Designing a Minibinder Against a Virion Structural Protein

We start with a 79-residue helical minibinder set against a virion structural protein, or possibly one domain of it. Every structure and every effect on binding here comes from computation, and none has been measured.

The target sequence is: MPVAIPYGNSYYYTDEFKTIIRSCKEILLSQAAFSAFADDSIKFAYKYNFHKFLRNLGGDNPTIPEELIWVTSFINNMENPNADFTKIPGLFTVTKEQVDSVIQVTRVRRE

The starting binder is: SLRALRKRIAKGPPAAAQAMRSFQKKYGGKMSKEFKEFEKSVQGATASEFADKVVAILEKAEEKGIDIKEFEKALDKLQ

A model of the two together, with the target as the first chain:
């Protein structure tokens, strides 16, 4: 886990960002794409390291930056880091661009 | 009805995906071809497309006399 985020990404750690994301679950899910897990053996290779698994999720799906992996976890109800993700057939994934777009629209509409 | 169920699926696609896995484990032997087609069809699907595909395979299950209430029960436990 990185101790610090790159310059320009500090907003992702703010309470404002987290609040907006939590209010936008349905919107994010509506834009998400389903990514089926390709092989059960790859799940065991990551040994419940869900964030590392998501970072390396199959070559047919876009990756999401490490600092935004929790957004994918949140929209898929995988907030428990010890959850056995091998029981689910796949995840609804979002890209960084989709997350940023939702934030940009929501911040503009704030009073 | 399947229309009402579609709305529930669209509201909670991750729960619906898990409920479908439970349903597939119970009835997959009776619908192996249909589940293979379903798995291919949902790769890259949006939440709306995913809901349509789930409804479609549940319709196929009803045509075969399979009670889809097991899917509804699985979904209830996850929601």
């Amino acid at each position: 886990m990185p101790v610090a985020i790159p310059y320009g990404n500090s907003y992702y750690y703010t309470d404002e960002f987290k609040t907006i994301i939590r209010s936008c679950k349905e919107i994010l899910l509506s834009q998400a794409a389903f990514s089926a897990f390709a092989d059960d053996s790859i799940k065991f290779a990551y040994k419940y390291n869900f964030h590392k698994f998501l970072r390396n999720l199959g070559g047919d799906n876009p990756t999401i930056p490490e600092e935004l992996i929790w957004v994918t976890s949140f929209i898929n109800n995988m907030e428990n880091p010890n959850a056995d993700f091998t029981k689910i057939p796949g995840l609804f994934t979002v890209t960084k661009e989709q997350v940023d777009s939702v934030i940009q629209v929501t911040r503009v509409r704030r009073e | 009805s399947l229309r009402a169920l579609r709305k529930r699926i669209a509201k909670g696609p991750p729960a619906a995906a898990q409920a479908m896995r439970s349903f597939q484990k119970k009835y997959g032997g009776k619908m192996s071809k249909e589940f293979k087609e379903f798995e291919k069809s949902v790769q890259g699907a949006t939440a709306s497309e995913f809901a349509d595909k789930v409804v479609a395979i549940l319709e196929k299950a009803e045509e075969k006399g399979i009670d889809i209430k097991e899917f509804e029960k699985a979904l209830d436990k996850l929601q």

The binder's second helix lays P13, P14, A17, Q18 and R21 across a largely nonpolar patch, formed by the target's L29, F34, I88, P89 and F92 and bordered by N76 and K87. In the loop between the binder's third and fourth helices, G44 and A45 hydrogen-bond, backbone to backbone, with the target's strand at F34. Binder V42 and F50 meet that same residue. Each step alters the template, meaning the best design so far, and is judged against it.

We begin with G12L+R21Y. Binder G12 is a loop residue with no lasting target contact, while R21 lies along target K87, I88 and P89 and hydrogen-bonds to the K87 backbone. Is predicted binding increased, decreased or unchanged? Increased, and this becomes the template. Y21 gives up the hydrogen bond but covers the same residues, and L12 stays off the target. An aromatic ring plausibly suits this loop, though the leucine could be helping indirectly.

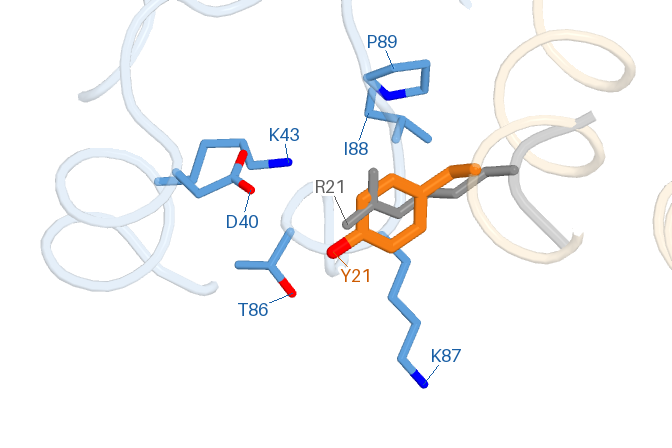
R21Y beside target K87, I88 and P89, with the old side chain gray, the new one orange and the target's residues blue. Here and below, any dashes link polar atoms that lie close in one sampled model; the discussion ignores those that don't recur across predictions.

Now take A10E+P13A+Y21R. Binder A10 sits off the interface in the first helix, P13 touches target F92, and Y21 covers the K87 to P89 loop. Is the effect on predicted affinity positive, negative or null? Null, so the template stays. A13 still reaches F92, and E10 finds no partner. R21 forms a salt bridge with target D40 and keeps P89, while binder Q18 loses target I88. The new charge pair may offset the lost packing.

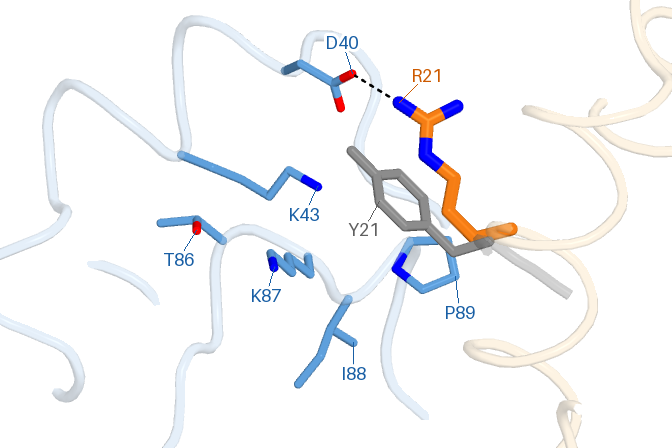
Y21R with target D40, K43 and the T86 to P89 loop.

P13A+Y21R+E62M repeats the replacements facing target F92 and the K87 loop, and changes E62, a fourth-helix residue away from the target. How should this binder compare with the template? It is predicted to bind comparably and is not adopted. A13 keeps F92, and M62 makes no contact. R21 again pairs with target D40 but also nears the positive target K43, which may limit what the salt bridge is worth.

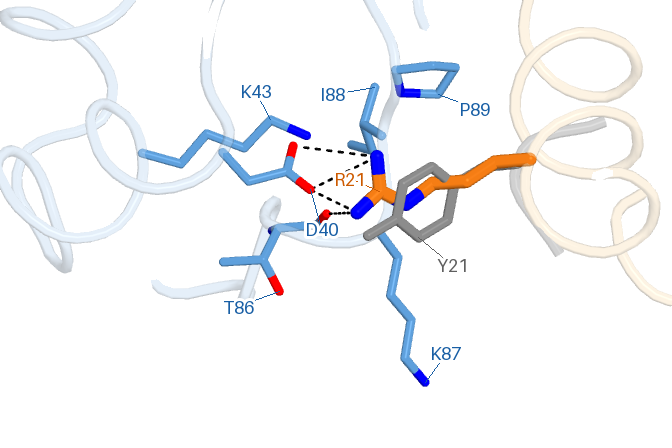
Y21R shown with target D40, K43 and P89.

P13E+G44N+A45F changes the proline against target F92 and both residues bonded to the target F34 backbone. Is the variant predicted to bind more tightly? No, far less tightly. It has no reliable placement on the target, so we cannot read its contacts. A charge beside an aromatic ring, or extra bulk where backbones meet, could be responsible.

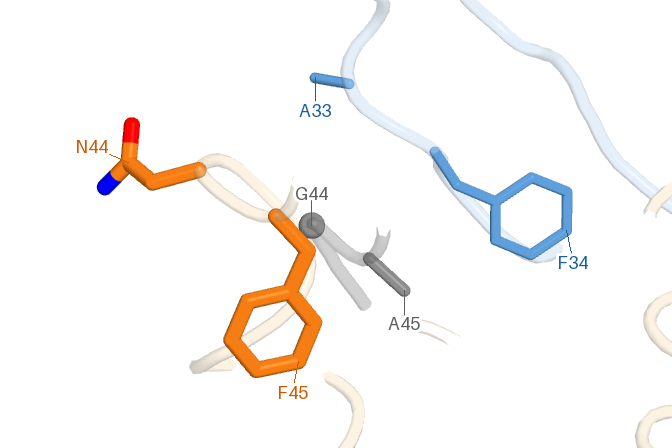
G44N and A45F with target A33 and F34.

In V42N+F50G, both original binder residues lean against target F34, and F50 also meets target F92. Does predicted binding rise, fall or hold? It falls sharply, and the complex becomes uncertain. A polar amide and a glycine remove nonpolar cover from the target's rings, a likely cost, and glycine may also unsettle the fourth helix.

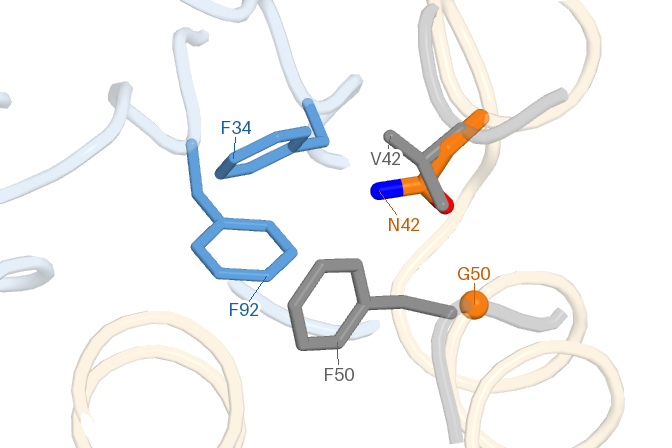
V42N and F50G with target F34 and F92.

Next comes T46N+A47N, where the binder's loop enters its fourth helix. T46 grazes target S30, A32 and F92, and A47 grazes target L29, A32 and F92. Is the predicted effect positive, negative or null? Strongly negative. N46 only brushes A32, and N47 sits loosely near L29, S30, A32 and F92. Neither gains a hydrogen bond to the target in this model, but such faint contacts do little to explain so large a drop.

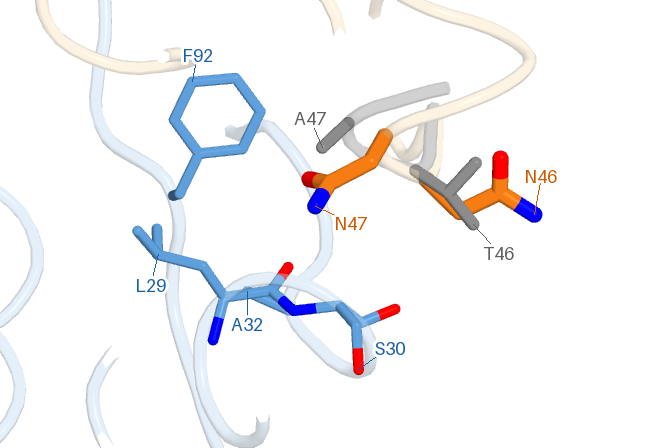
T46N and A47N with target L29, S30, A32 and F92.

Consider Q18N+A45E+A47G. Binder Q18 rests on target I88, A45 bonds to the target F34 backbone, and A47 lies lightly near target L29. How does it compare with the template? It is predicted to bind much worse. E45 keeps its backbone bond and G47 gains one with L29, but the shorter N18 only skims target I88 and P89, and binder A17 loses P89. Looser packing along the second helix may outweigh the added bond.

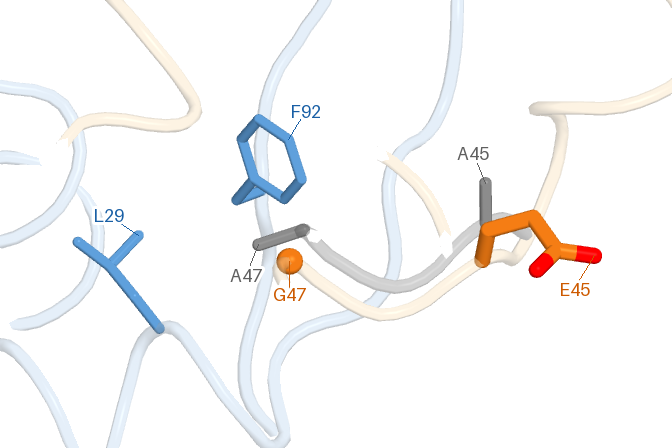
A45E and A47G with target L29 and F92.

K7R+A47N changes a first-helix lysine with no regular target contact and the alanine that brushes target L29, A32 and F92. Do we expect tighter binding than the template's? No, the prediction is much weaker. R7 stays clear of the target, and N47 only grazes L29 and A32. The contacts leave this loss unexplained.

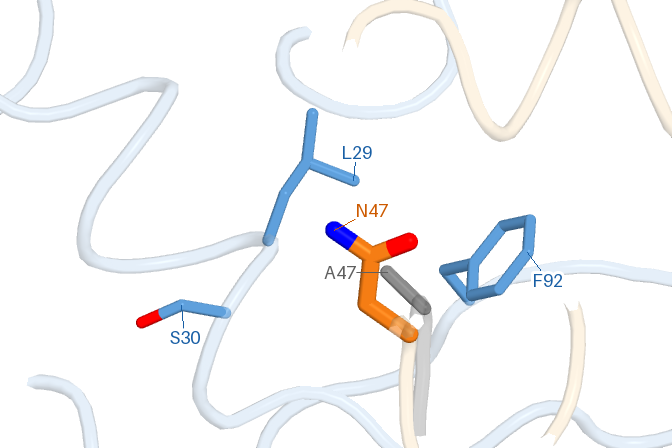
A47N with target L29, S30 and F92.

What about A17L+Y21N+F50Y? Binder A17 sits against target F34 and P89, Y21 covers the target's K87 loop, and F50 meets target F34 and F92. Is modelled binding increased, decreased or unchanged? Decreased. L17 reaches F92 as well, but Y50 loses F34. N21 bonds to the K87 backbone and otherwise touches only P89. The larger leucine may be pushing its neighbours out of position, though any of these replacements could contribute.

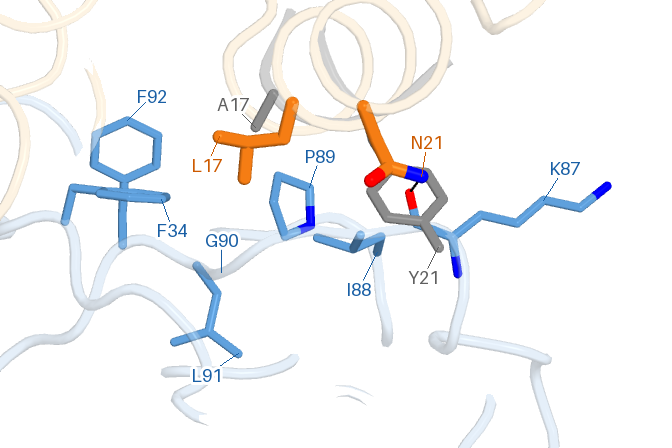
A17L and Y21N with target F34, K87, P89 and F92.

A17I+Y21R again changes the alanine against target F34 and P89 and the tyrosine on the K87 loop. Which way does predicted affinity move, if at all? Steeply down. I17 adds target F92, R21 holds only K87, including a backbone hydrogen bond, and binder P14 loses target L29. Since R21 was tolerated in earlier combinations, suspicion falls on the branched isoleucine, which may prop the helix away from the surface.

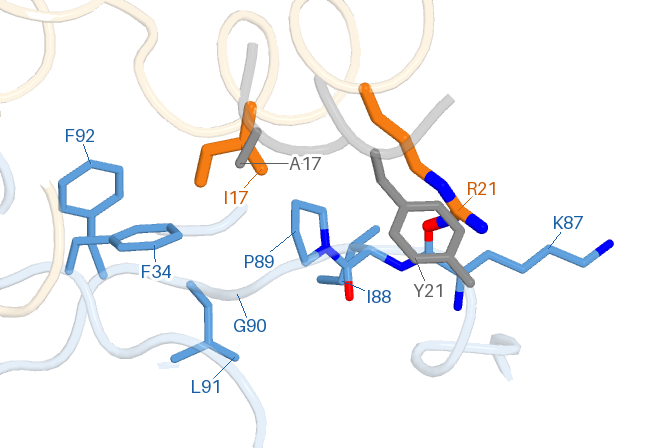
A17I and Y21R with target F34, K87, P89 and F92.

In P14R+A17E+Q43M, binder P14 nestles among target L29, N76 and F92, A17 meets target F34 and P89, and Q43 touches target A36 and bonds to its backbone. How does the variant measure up? It is predicted to bind far worse, with no dependable bound arrangement. Putting charges into a mostly nonpolar patch is a plausible cause, although we cannot separate them from the change at Q43.

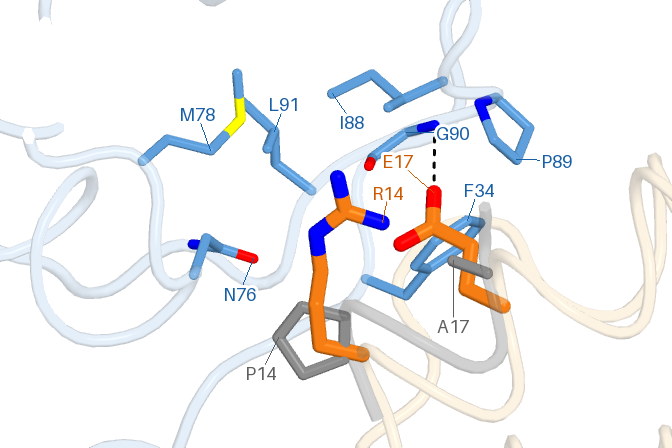
P14R and A17E with target F34, N76, I88 and P89.

P13A+F50Y changes two binder residues that touch target F92, with F50 also on target F34. Is this variant predicted to bind more tightly? Yes, and it becomes the template. A13 keeps F92, and Y50 keeps both rings, as it did not alongside L17 and N21. Binder Y21 gains a hydrogen bond to the target T86 backbone, while A17 loses F34. The pair may let the binder settle a little differently, but neither replacement earns the credit alone.

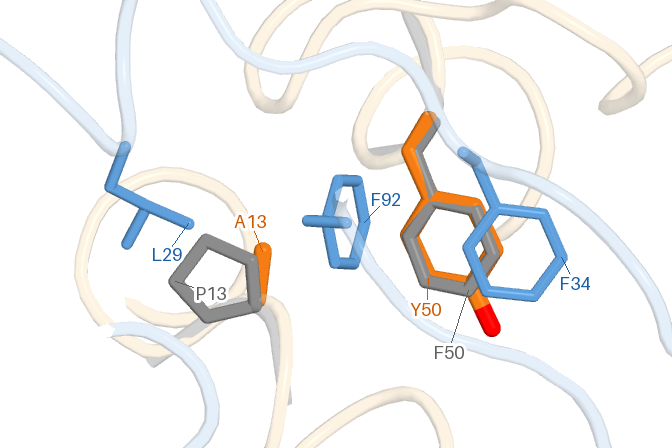
P13A and F50Y with target L29, F34 and F92.

On this template we try K7R+T46N+A47N. Binder K7 is off the interface, while T46 lightly touches target S30 and A47 target L29, both also brushing A32 and F92. Is predicted binding increased, decreased or unchanged? Increased, and all three are carried forward. N46 now rests on S30 and hydrogen-bonds to its backbone, and N47 lies against L29 with a backbone-to-backbone bond. R7 remains distant, and binder Y21 loses its bond to target T86.

Why did these replacements do so poorly in pairs? Those variants lacked A13 and Y50, and neither formed these bonds. The asparagines seem to help only when their surroundings seat them against the target's helix, though we cannot tell whether that takes the new template, the full trio or both.

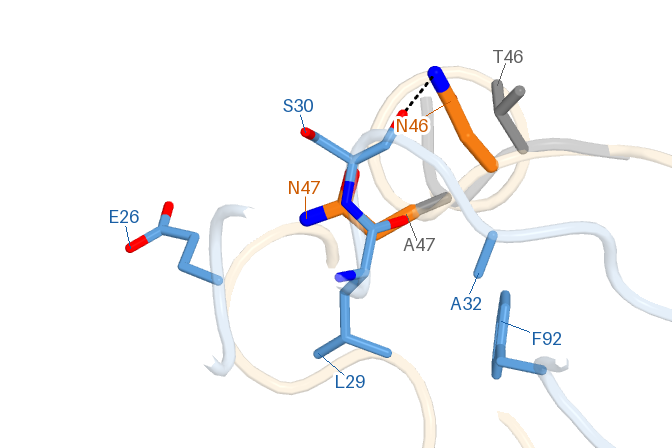
T46N and A47N with target E26, L29, S30 and A32.

V42F+Y50F changes the binder's valine on target F34 and its tyrosine across target F34 and F92. Is the effect on modelled affinity positive, negative or null? Negative. Both new rings keep those partners, and binder Q43 even gains target S35, so the contacts do not account for the decline. Crowding at position 42 or loss of the tyrosine hydroxyl might.

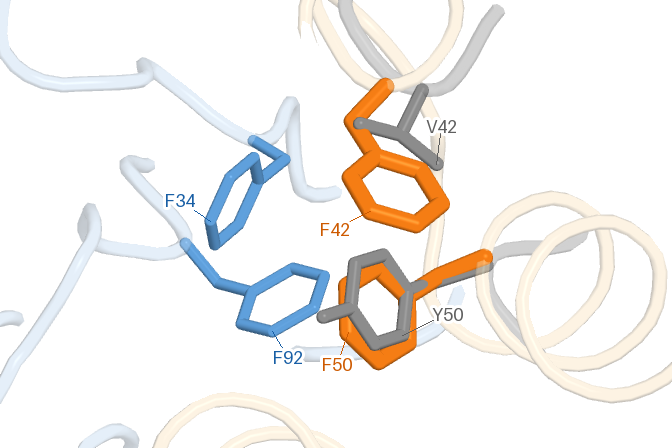
V42F and Y50F with target F34 and F92.

Now consider A15L+G44I+N47E. Binder A15 skims target N77, G44 bonds to the target F34 backbone, and N47 touches and bonds to target L29. How does it compare with the template? Predicted binding is far worse, and no trustworthy complex emerges. Isoleucine may not adopt the loop shape that glycine allows, and glutamate may be repelled by the backbone oxygens at the end of the target's helix.

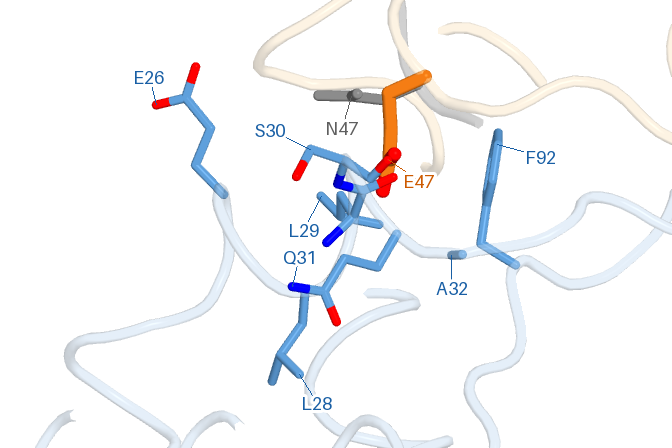
N47E, laid onto the earlier design's pose, with target E26, L29, S30 and F92.

In P14R+Y21F, binder P14 sits among target L29, N76 and F92, while Y21, in the current template, hydrogen-bonds to target D40 and lies on K87 and P89. Should the variant bind more tightly? No, it is predicted to bind much less tightly. R14 bonds to the backbones of target N76 and N77 and reaches M78, I88 and L91, but leaves L29 and F92. Binder A13 picks up L29, while N47 loses its bond there. F21 keeps its packing but lacks the hydroxyl for D40. The arginine's new contacts seem to come at the price of the original fit.

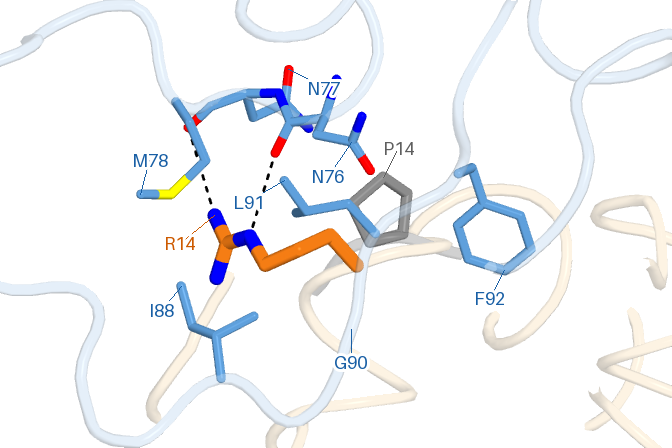
P14R with target N76, N77, M78, I88 and L91.

K11R+P14K changes a binder lysine that grazes target E26 and L29, along with the proline among target L29, N76 and F92. Does predicted binding rise, fall or hold? It falls a long way, and the binder's position becomes uncertain. K11R is chemically mild, so the likelier cause is a long, charged side chain replacing the compact proline, as in both arginine variants at that position.

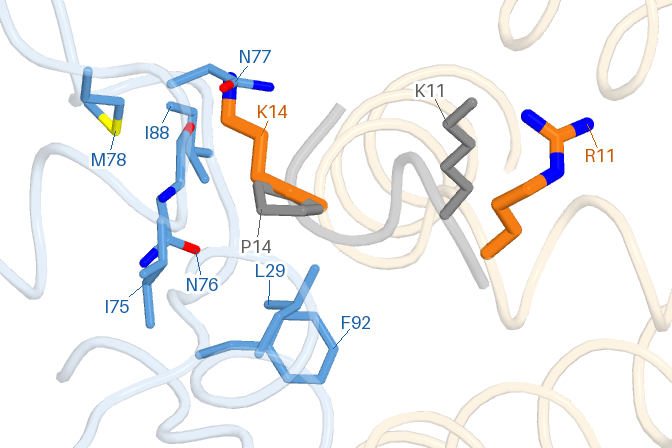
K11R and P14K with target L29, N76 and F92.

Y21E+G44W replaces the tyrosine that links target D40, K87 and P89, and the glycine bonded to target F34. Is the predicted effect positive, negative or null? Negative. E21 keeps only P89 and brings a negative charge toward the acidic D40, a likely penalty. W44 preserves the backbone bond, so bulk there need not break the pairing, though it may still carry a cost.

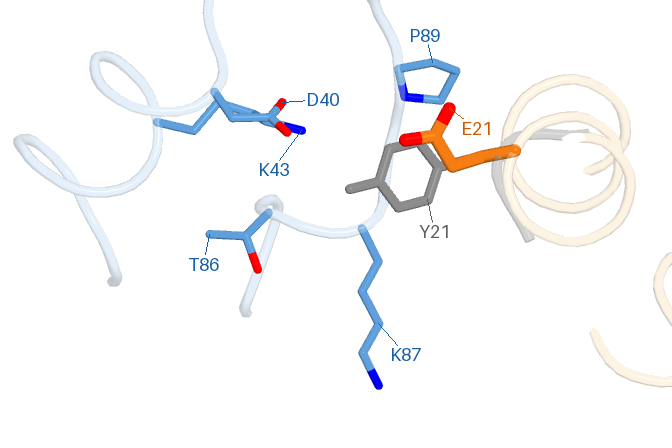
Y21E with target D40, K43, K87 and P89.

A17L+V42L enlarges the binder's alanine against target P89 and its valine against target F34. How does this design compare with the template? It is predicted to bind far worse and has no convincing bound position. Both replacements stay nonpolar, so size or shape is the probable trouble, in keeping with the other variants that enlarged these positions.

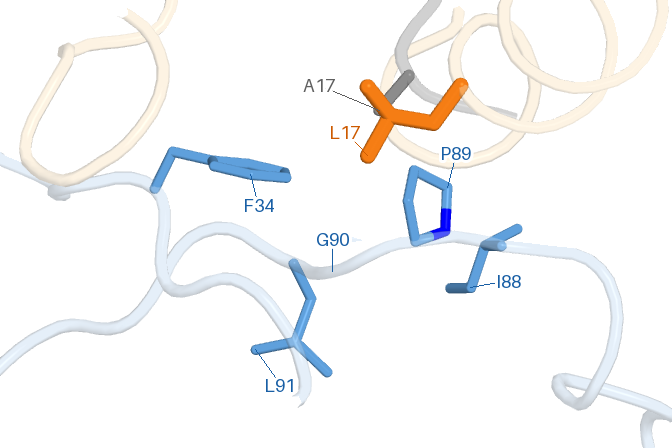
A17L with target F34, I88 and P89.

The best design overall is therefore the template carrying K7R+G12L+P13A+R21Y+T46N+A47N+F50Y. It is predicted to bind far better than the start, and its modelled interface is a confident one.

Its sequence is: SLRALRRRIAKLAPAAAQAMYSFQKKYGGKMSKEFKEFEKSVQGANNSEYADKVVAILEKAEEKGIDIKEFEKALDKLQ

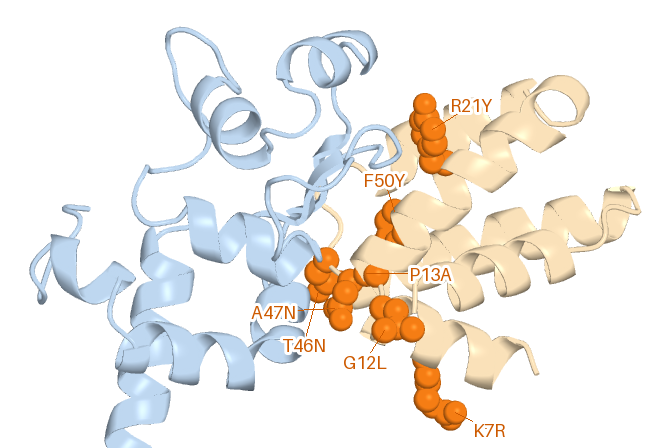
The whole final complex, with the target pale blue, the binder pale orange and the side chains that differ from the start as orange spheres.

So what does this target want? The predictions favor compact, nonpolar side chains on the binder's second helix: A13 against target F92, P14 among target L29, N76 and F92, and A17 against target P89. They favor Q18 beside the target's K87 loop, and a tyrosine at 21 that covers K87 and P89 while offering its hydroxyl to target D40. Arginine at 21 held level in some combinations. Around the target's aromatic rings, they favor a modest V42 on F34 and an aromatic residue at 50 spanning F34 and F92, with tyrosine in the best design.

The binder's loop supplies the backbone hydrogen bonds, with Q43 to target A36, G44 and A45 to target F34, and N46 and N47 to target S30 and L29. The asparagines are favored only in the company of R7, A13 and Y50. The predictions argue against long, charged residues at 14, anything larger than alanine at 17, an acid at 21, replacing V42 or G44, and stripping the ring from 50. Since every replacement came with others, these preferences are inferences, but together they favor a close fit over simply adding contacts.